# Fitting a nanobody to a SET domain

How does a binder meet a surface where charged side chains, hydrophobic patches and exposed backbone lie side by side? Covering hydrocarbon is usually favorable, but every polar group that gives up water needs a new partner. That is the problem our nanobody faces on a SET domain-containing protein from Acidobacteriota.

Target: MIEKRHSRIQGWGVFATEPIPKNRRIVTYAGEKITNKESLKREERYLKRGHIWCFKLNRLYVRDAAVGGNVARYINHSCTPNCYTQVIGDTIWIRAARSIRKGEELTYDYSTDGVGSVRCRCRPGCNVML

Starting nanobody: EVQLVESGGGLVQPGGSLTLSCAASGFTIGIYNLAWYRQAPGKKRELVAGIFFRGLIAYADSVKGRFTISRDNAKNSVYLQMNSLRAEDTAVYYCAASRMTKNGDNSPIYWGQGTLVTVSS

Backbone model:
Amino acid sequence: MIEKRHSRIQGWGVFATEPIPKNRRIVTYAGEKITNKESLKREERYLKRGHIWCFKLNRLYVRDAAVGGNVARYINHSCTPNCYTQVIGDTIWIRAARSIRKGEELTYDYSTDGVGSVRCRCRPGCNVML
Amino acid sequence: EVQLVESGGGLVQPGGSLTLSCAASGFTIGIYNLAWYRQAPGKKRELVAGIFFRGLIAYADSVKGRFTISRDNAKNSVYLQMNSLRAEDTAVYYCAASRMTKNGDNSPIYWGQGTLVTVSS
């Protein structure tokens, strides 16, 4: 259904190998479940090496894709994404936000809980406020 | 122990300028989203300016063209240059940092204690 390839957005990306219908559960964001406190320690190390591996589950816990992660850790950000995330219990689903054609890069909005009216620059001429 | 310490607040006349500084200790600012917030009496705290993941810089509409956010990673500090100050800019200004995570949570996890800016004749 999906594969890792070189991305025009940034580094690696994840691409559809077949058509994916709207709302399809595509893949889970896998990784070690750790406390929020432990995640802060690990995040600093990962970010110094240019990686964002941690996905917040809730106030207490985080999934760290550096340990036991899957291809979902390579899904890139877009302000006009074709995917969305849904947390159900301890499971983080990547789901299609619309029909996705074969060969499209999968993206979701990393900034869904933003607090401000900041302008996104994920692409030239983006006018989405974060 | 993590700390954010704001400085540079004070009393200034309308049309005047101030530079706010925020010194961070206990963490490296270059790998966090950084922002200035402000809270006027009786108002909700609001975002003023931020430096977010991938180097996005954004300003509240009310301060665009007058305020400039910047950072100095070598000094582990973030700044807010405030020009053409107005009475409506009177507030306590807070420095804040948020995590860069895969779900884009921009909510600050570190806050300073604030510095008061008063714009008055």

All structures and binding outcomes here are computed, and none has been checked by experiment. Numbering runs sequentially along each chain, without an antibody scheme. Each round alters the baseline, the best design so far.

## Round 1: R99Y and N106D

In the binder's CDR3, R99 forms a salt bridge with target E43, hydrogen-bonds to N36 and S39, and rests on L40. Binder N106 grazes target S111 and V115. In which direction do R99Y and N106D push binding?

Result: Downward, by prediction. No reliable bound structure emerges. Losing arginine's network is a plausible cause, but the two changes cannot be separated.

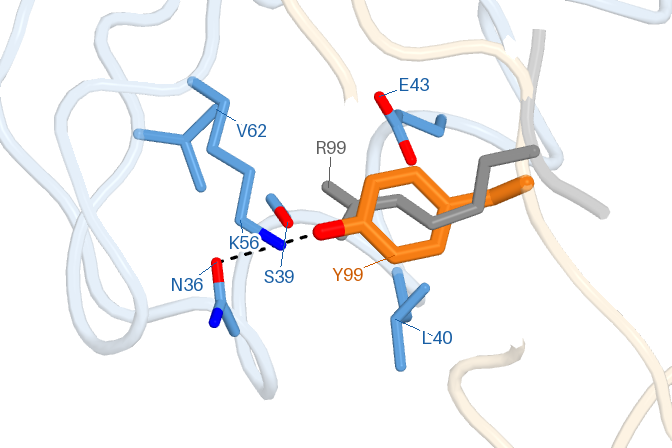
R99Y beside target S39, L40 and E43, with the old side chain gray, the new orange and target residues blue. In every panel, a dashed line is a polar contact in that particular model; the discussion ignores those that don't recur across predictions.

## Round 2: G104N and D105G

Binder G104 hydrogen-bonds to target Y110, backbone to backbone, while binder D105 pairs with target K56. Does the G104N, D105G variant show enhanced affinity?

Result: No, predicted affinity is comparable. The salt bridge disappears, and both new residues bond to target Y110's backbone, perhaps an even trade.

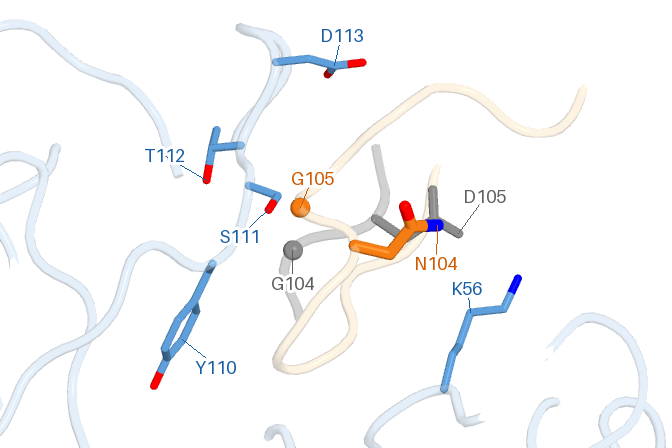
G104N and D105G near target K56 and Y110.

## Round 3: R99K

R99K keeps the positive charge that faces target E43. True or false: this variant would outperform the baseline.

Result: False, it is predicted to underperform. Its placement is uncertain, but charge alone seems insufficient without arginine's branched array of hydrogen-bond donors.

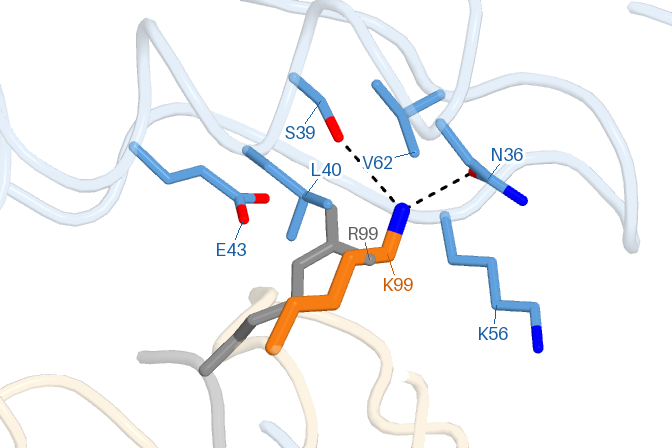
R99K near target N36, S39 and E43.

## Round 4: K102W

Binder K102 nestles among target Y29, I52, F55 and Y110, hydrogen-bonding to the backbone of I52 and R73. How does K102W change affinity?

Result: It probably lowers it, according to the model. No convincing complex forms, and a rigid indole presumably cannot follow lysine's slender path.

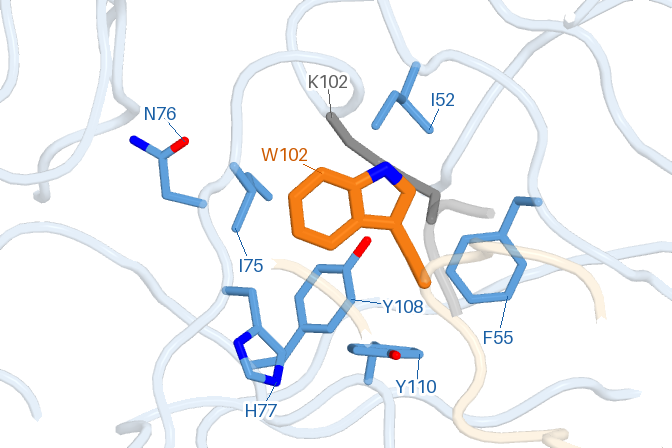
K102W among target I52, F55 and Y110.

## Round 5: N106T

Binder N106 only brushes target S111 and V115. In which direction does N106T push binding?

Result: Nowhere; predicted binding stays put. Threonine skims target T112 and D113, so neither side chain appears to contribute much.

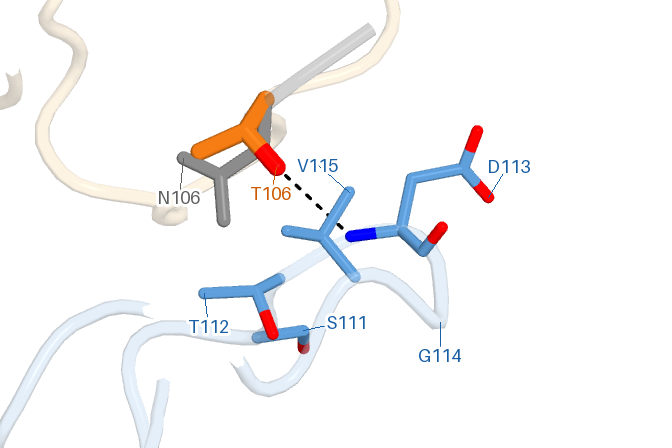
N106T beside target S111 through V115.

## Round 6: G104D

Binder G104 offers only its backbone bond to target Y110. Does G104D enhance affinity over the baseline?

Result: Yes, predicted affinity is greatly enhanced, and G104D enters the baseline. Aspartate forms a salt bridge with target K56, and the nanobody resettles, bringing its F53 against target I52 and Y110. Both the charge pair and the new seating may help.

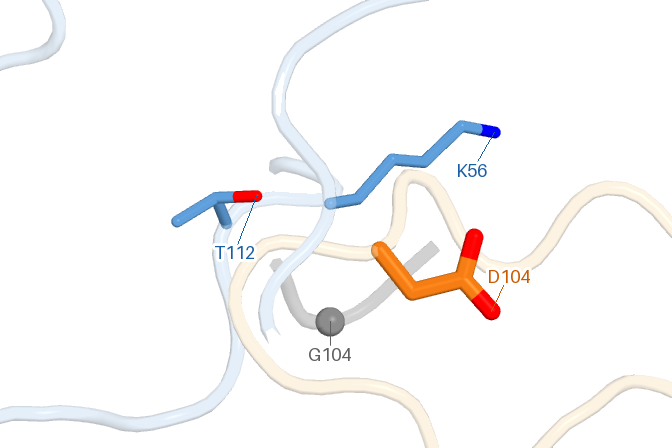
G104D near target K56 and T112, with the old binder superimposed on the new placement.

## Round 7: R99H

Binder R99 still engages target N36, S39, L40 and E43. True or false: R99H would outperform the baseline.

Result: False, it is expected to underperform badly. Histidine touches target L40 and hydrogen-bonds to E43, but the salt bridge is gone and the binder shifts. A shorter, mostly neutral side chain apparently cannot anchor here.

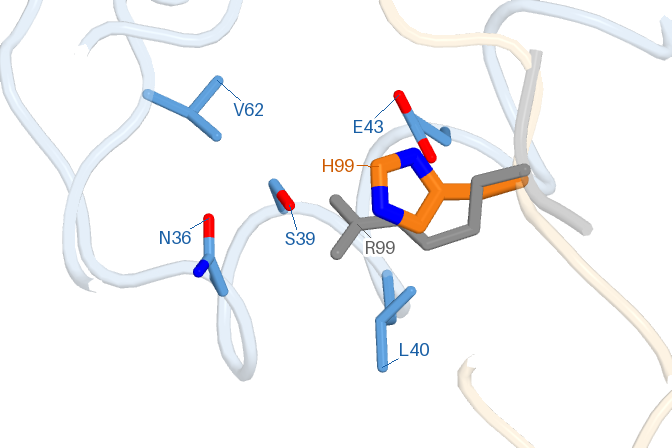
R99H near target L40 and E43.

## Round 8: M100W

Binder M100 lies against target L47. How does M100W change affinity?

Result: It probably lowers it, with a large predicted drop. Tryptophan meets target I52 and T112 instead, and the binder moves, its F53 leaving target H77 and Y110. The ring may be too bulky for methionine's place.

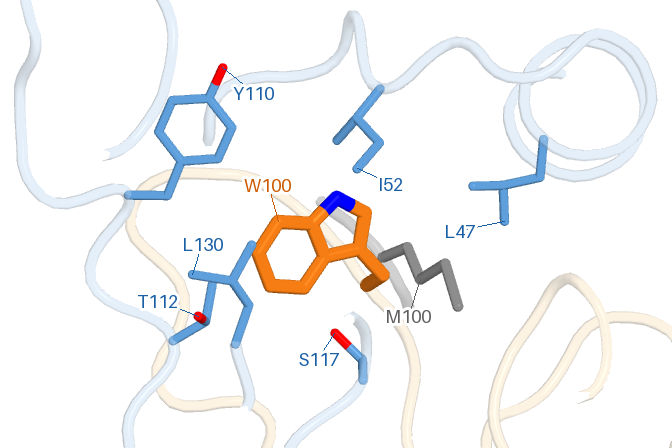
M100W near target L47, I52 and T112.

## Round 9: Y32D

In CDR1, Y32 lightly contacts target L40 and E44. In which direction does Y32D push binding?

Result: Sharply downward, in the prediction. The model finds no dependable arrangement. Repulsion from target E43 and E44 is a reasonable guess.

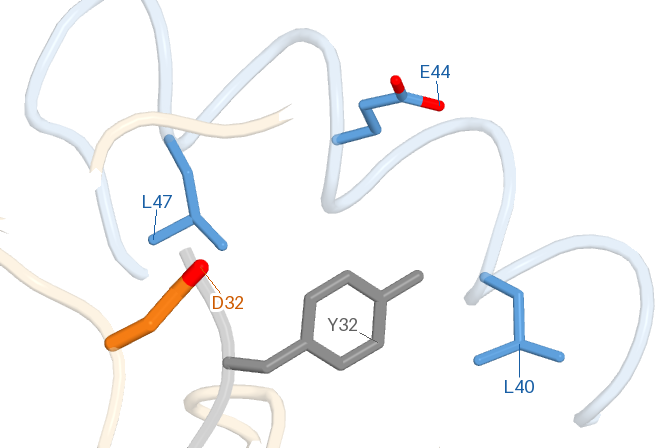
Y32D near target L40, E44 and L47.

## Round 10: D104W

Binder D104 pairs with target K56. Does D104W enhance affinity?

Result: No, computed affinity is comparable, and aspartate stays. Tryptophan leans on target Y110 and S111 and makes backbone bonds to Y110 and T112. These seem to compensate for the salt bridge, so negative charge is not the only solution.

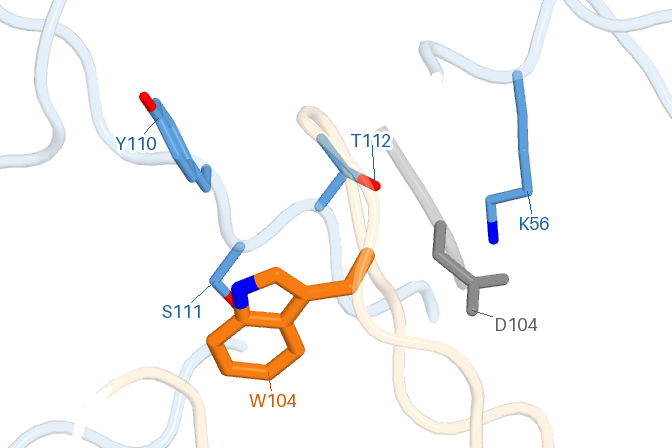
D104W near target K56, Y110 and T112.

## Round 11: Y32R and T101L

Binder Y32 grazes target L40 and E44. Binder T101 hydrogen-bonds to target E43 and touches C54, F55 and K56. True or false: Y32R with T101L would outperform the baseline.

Result: True, it is predicted to, and both changes carry forward. Arginine forms salt bridges with target E43 and E44, leucine contacts target C54, K56 and V62, and binder T28 gains hydrogen bonds to target E44. Charge complementarity would fit the Y32D loss, though neither change is tested alone.

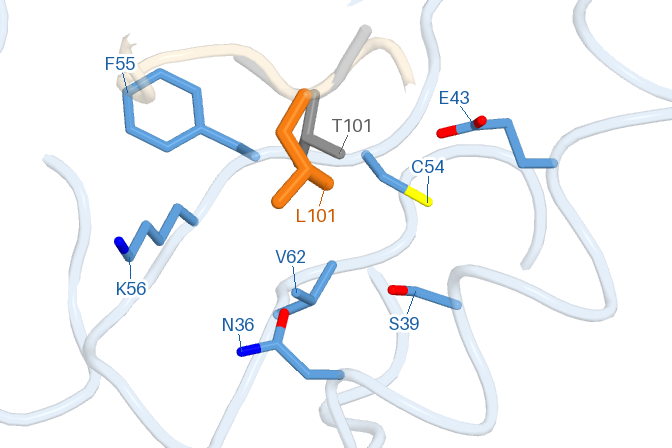
T101L near target C54, K56 and V62.

## Round 12: S98I

Binder S98, in CDR3, has no lasting target contact. How does S98I change affinity?

Result: The model says it probably lowers it substantially. Isoleucine reaches target V115, but binder T28 loses a hydrogen bond to target E44, and binder I31 leaves target I52. Added bulk may disturb neighboring CDR1.

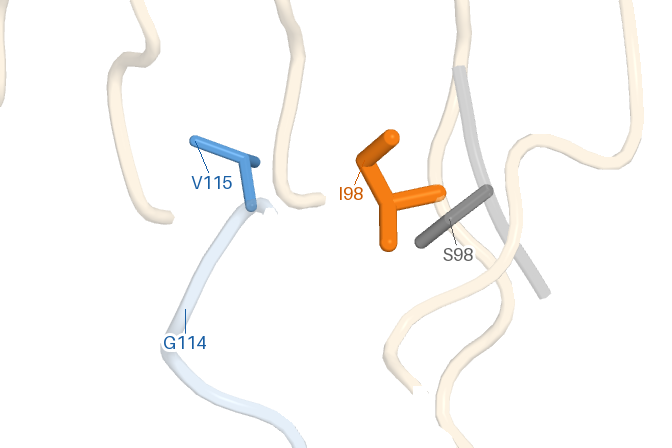
S98I near target G114 and V115.

## Round 13: D105Q

Binder D105 now merely skirts target S111 through G114. In which direction does D105Q push binding?

Result: Nowhere; modelled binding holds level. Glutamine finds no regular partner, suggesting that this side chain matters little here.

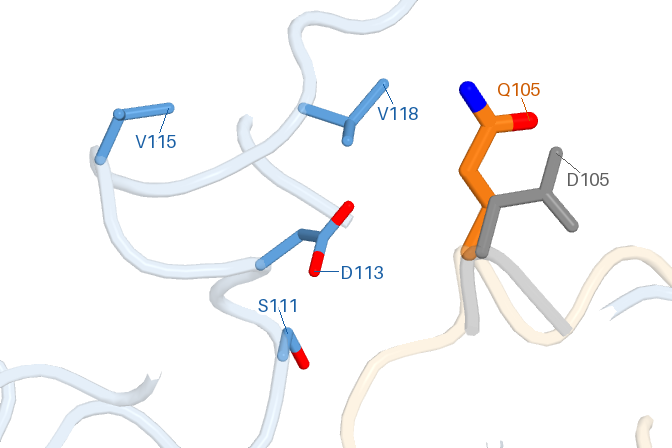
D105Q near target S111 and D113.

## Round 14: Y110F

The binder's own Y110, in CDR3, brushes target L40. Does Y110F enhance affinity?

Result: No, expected affinity is comparable. Phenylalanine makes no persistent contact, and the hydroxyl appears dispensable.

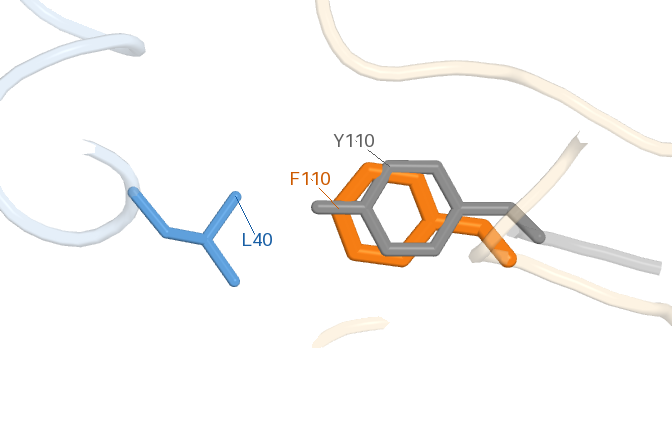
Binder Y110F near target L40.

## Round 15: L101N

Binder L101 sits against target C54, K56 and V62. True or false: L101N would outperform the baseline.

Result: False, the two are predicted to tie, so leucine stays. Asparagine makes only glancing contacts, which hints that round 11 owes more to Y32R than to leucine's packing.

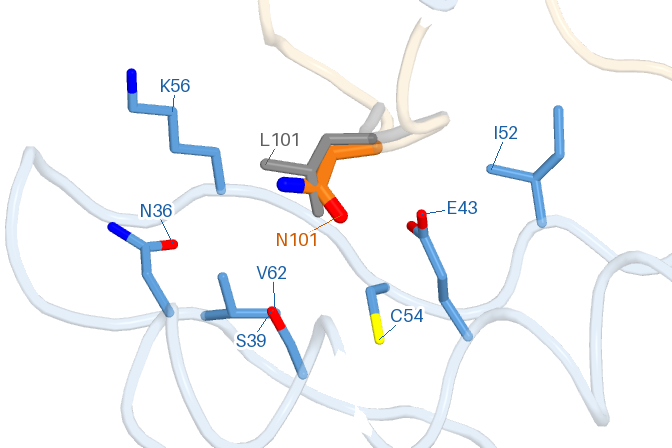
L101N near target C54, K56 and V62.

## Round 16: R99S

Binder R99 holds target S39, L40 and E43. How does R99S change affinity?

Result: It probably lowers it, by a wide computed margin. Serine scarcely reaches target L40 and E43, and the binder repositions. As with the other replacements, arginine's combination of reach, charge and hydrogen bonding seems to be missed.

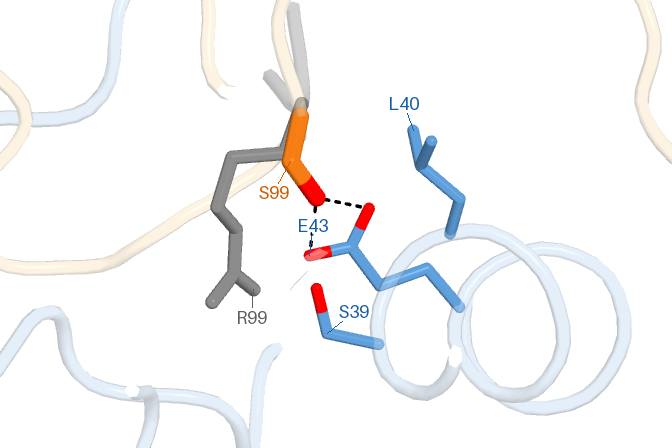
R99S near target S39, L40 and E43, with the old binder superimposed on the new placement.

## Round 17: R54G

In CDR2, R54 hydrogen-bonds to target Q10 and rests on H77. In which direction does R54G push binding?

Result: Upward, by prediction, and R54G joins the baseline. Glycine hardly meets target H77, while binder D104 and D105 gain hydrogen bonds to target T112. Other bonds are lost, however, and the contacts do not clearly explain the gain.

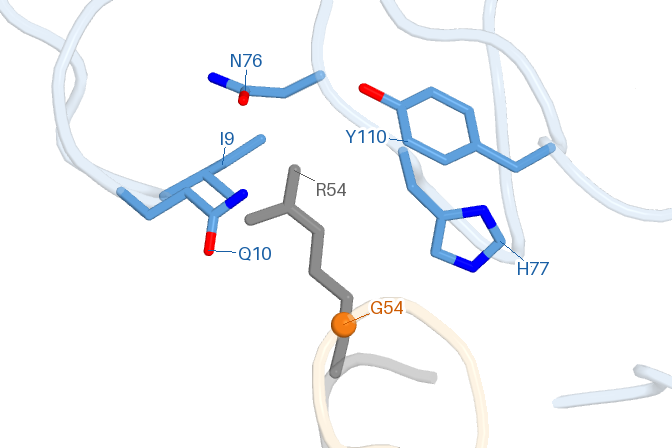
R54G near target Q10 and H77.

## Round 18: I109F and Y110R

Binder I109 and Y110 both sit at the fringe of target L40. Does the I109F, Y110R variant show enhanced affinity?

Result: No, predicted affinity is greatly diminished. Phenylalanine settles on target L40, while arginine finds no stable partner. The binder shifts and its F53 leaves target H77 and Y110, a likely cost that either change could cause.

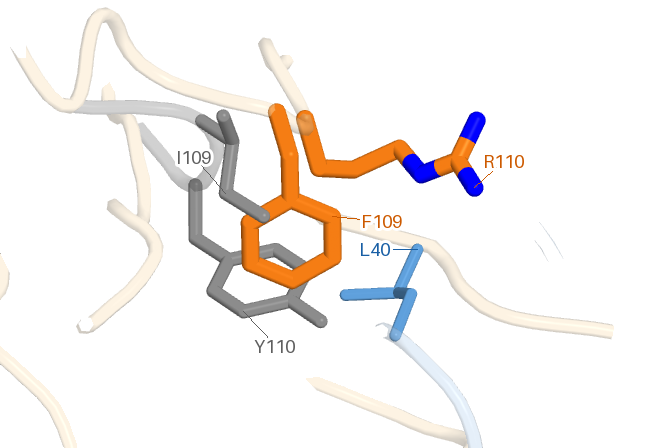
Binder I109F and Y110R near target L40.

## What this target asks of a binder

The best design carries Y32R, R54G, T101L and G104D, and is predicted to bind far better than the start, with a confidently modelled interface.

Final nanobody: EVQLVESGGGLVQPGGSLTLSCAASGFTIGIRNLAWYRQAPGKKRELVAGIFFGGLIAYADSVKGRFTISRDNAKNSVYLQMNSLRAEDTAVYYCAASRMLKNDDNSPIYWGQGTLVTVSS

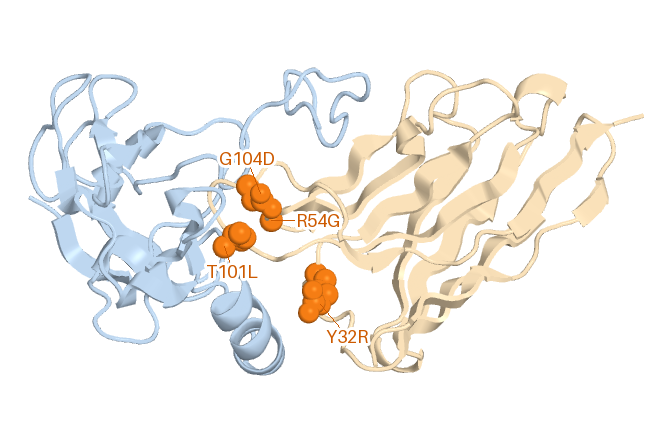
The final complex, target pale blue and binder pale orange, with side chains that differ from the start as orange spheres.

The predictions favor a CDR3 anchored by arginine at 99, facing target E43, and slender lysine at 102, among the target's aromatic rings. They prefer flexible methionine to tryptophan at binder position 100, while 104 accepts either aspartate facing target K56 or tryptophan lying along the adjacent loop. Elsewhere on the binder, they favor arginine at 32 opposite the target's glutamates, glycine at 54, and F53 seated against target I52, H77 and Y110.

Binder positions 101, 105 and 106 appear tolerant of the single changes tried, as does 110 of phenylalanine. The predictions disfavor replacing R99, placing an acid at 32, adding bulk at 98, 100 or 102, and combining I109F with Y110R. A new contact seems worth little when it unseats existing ones.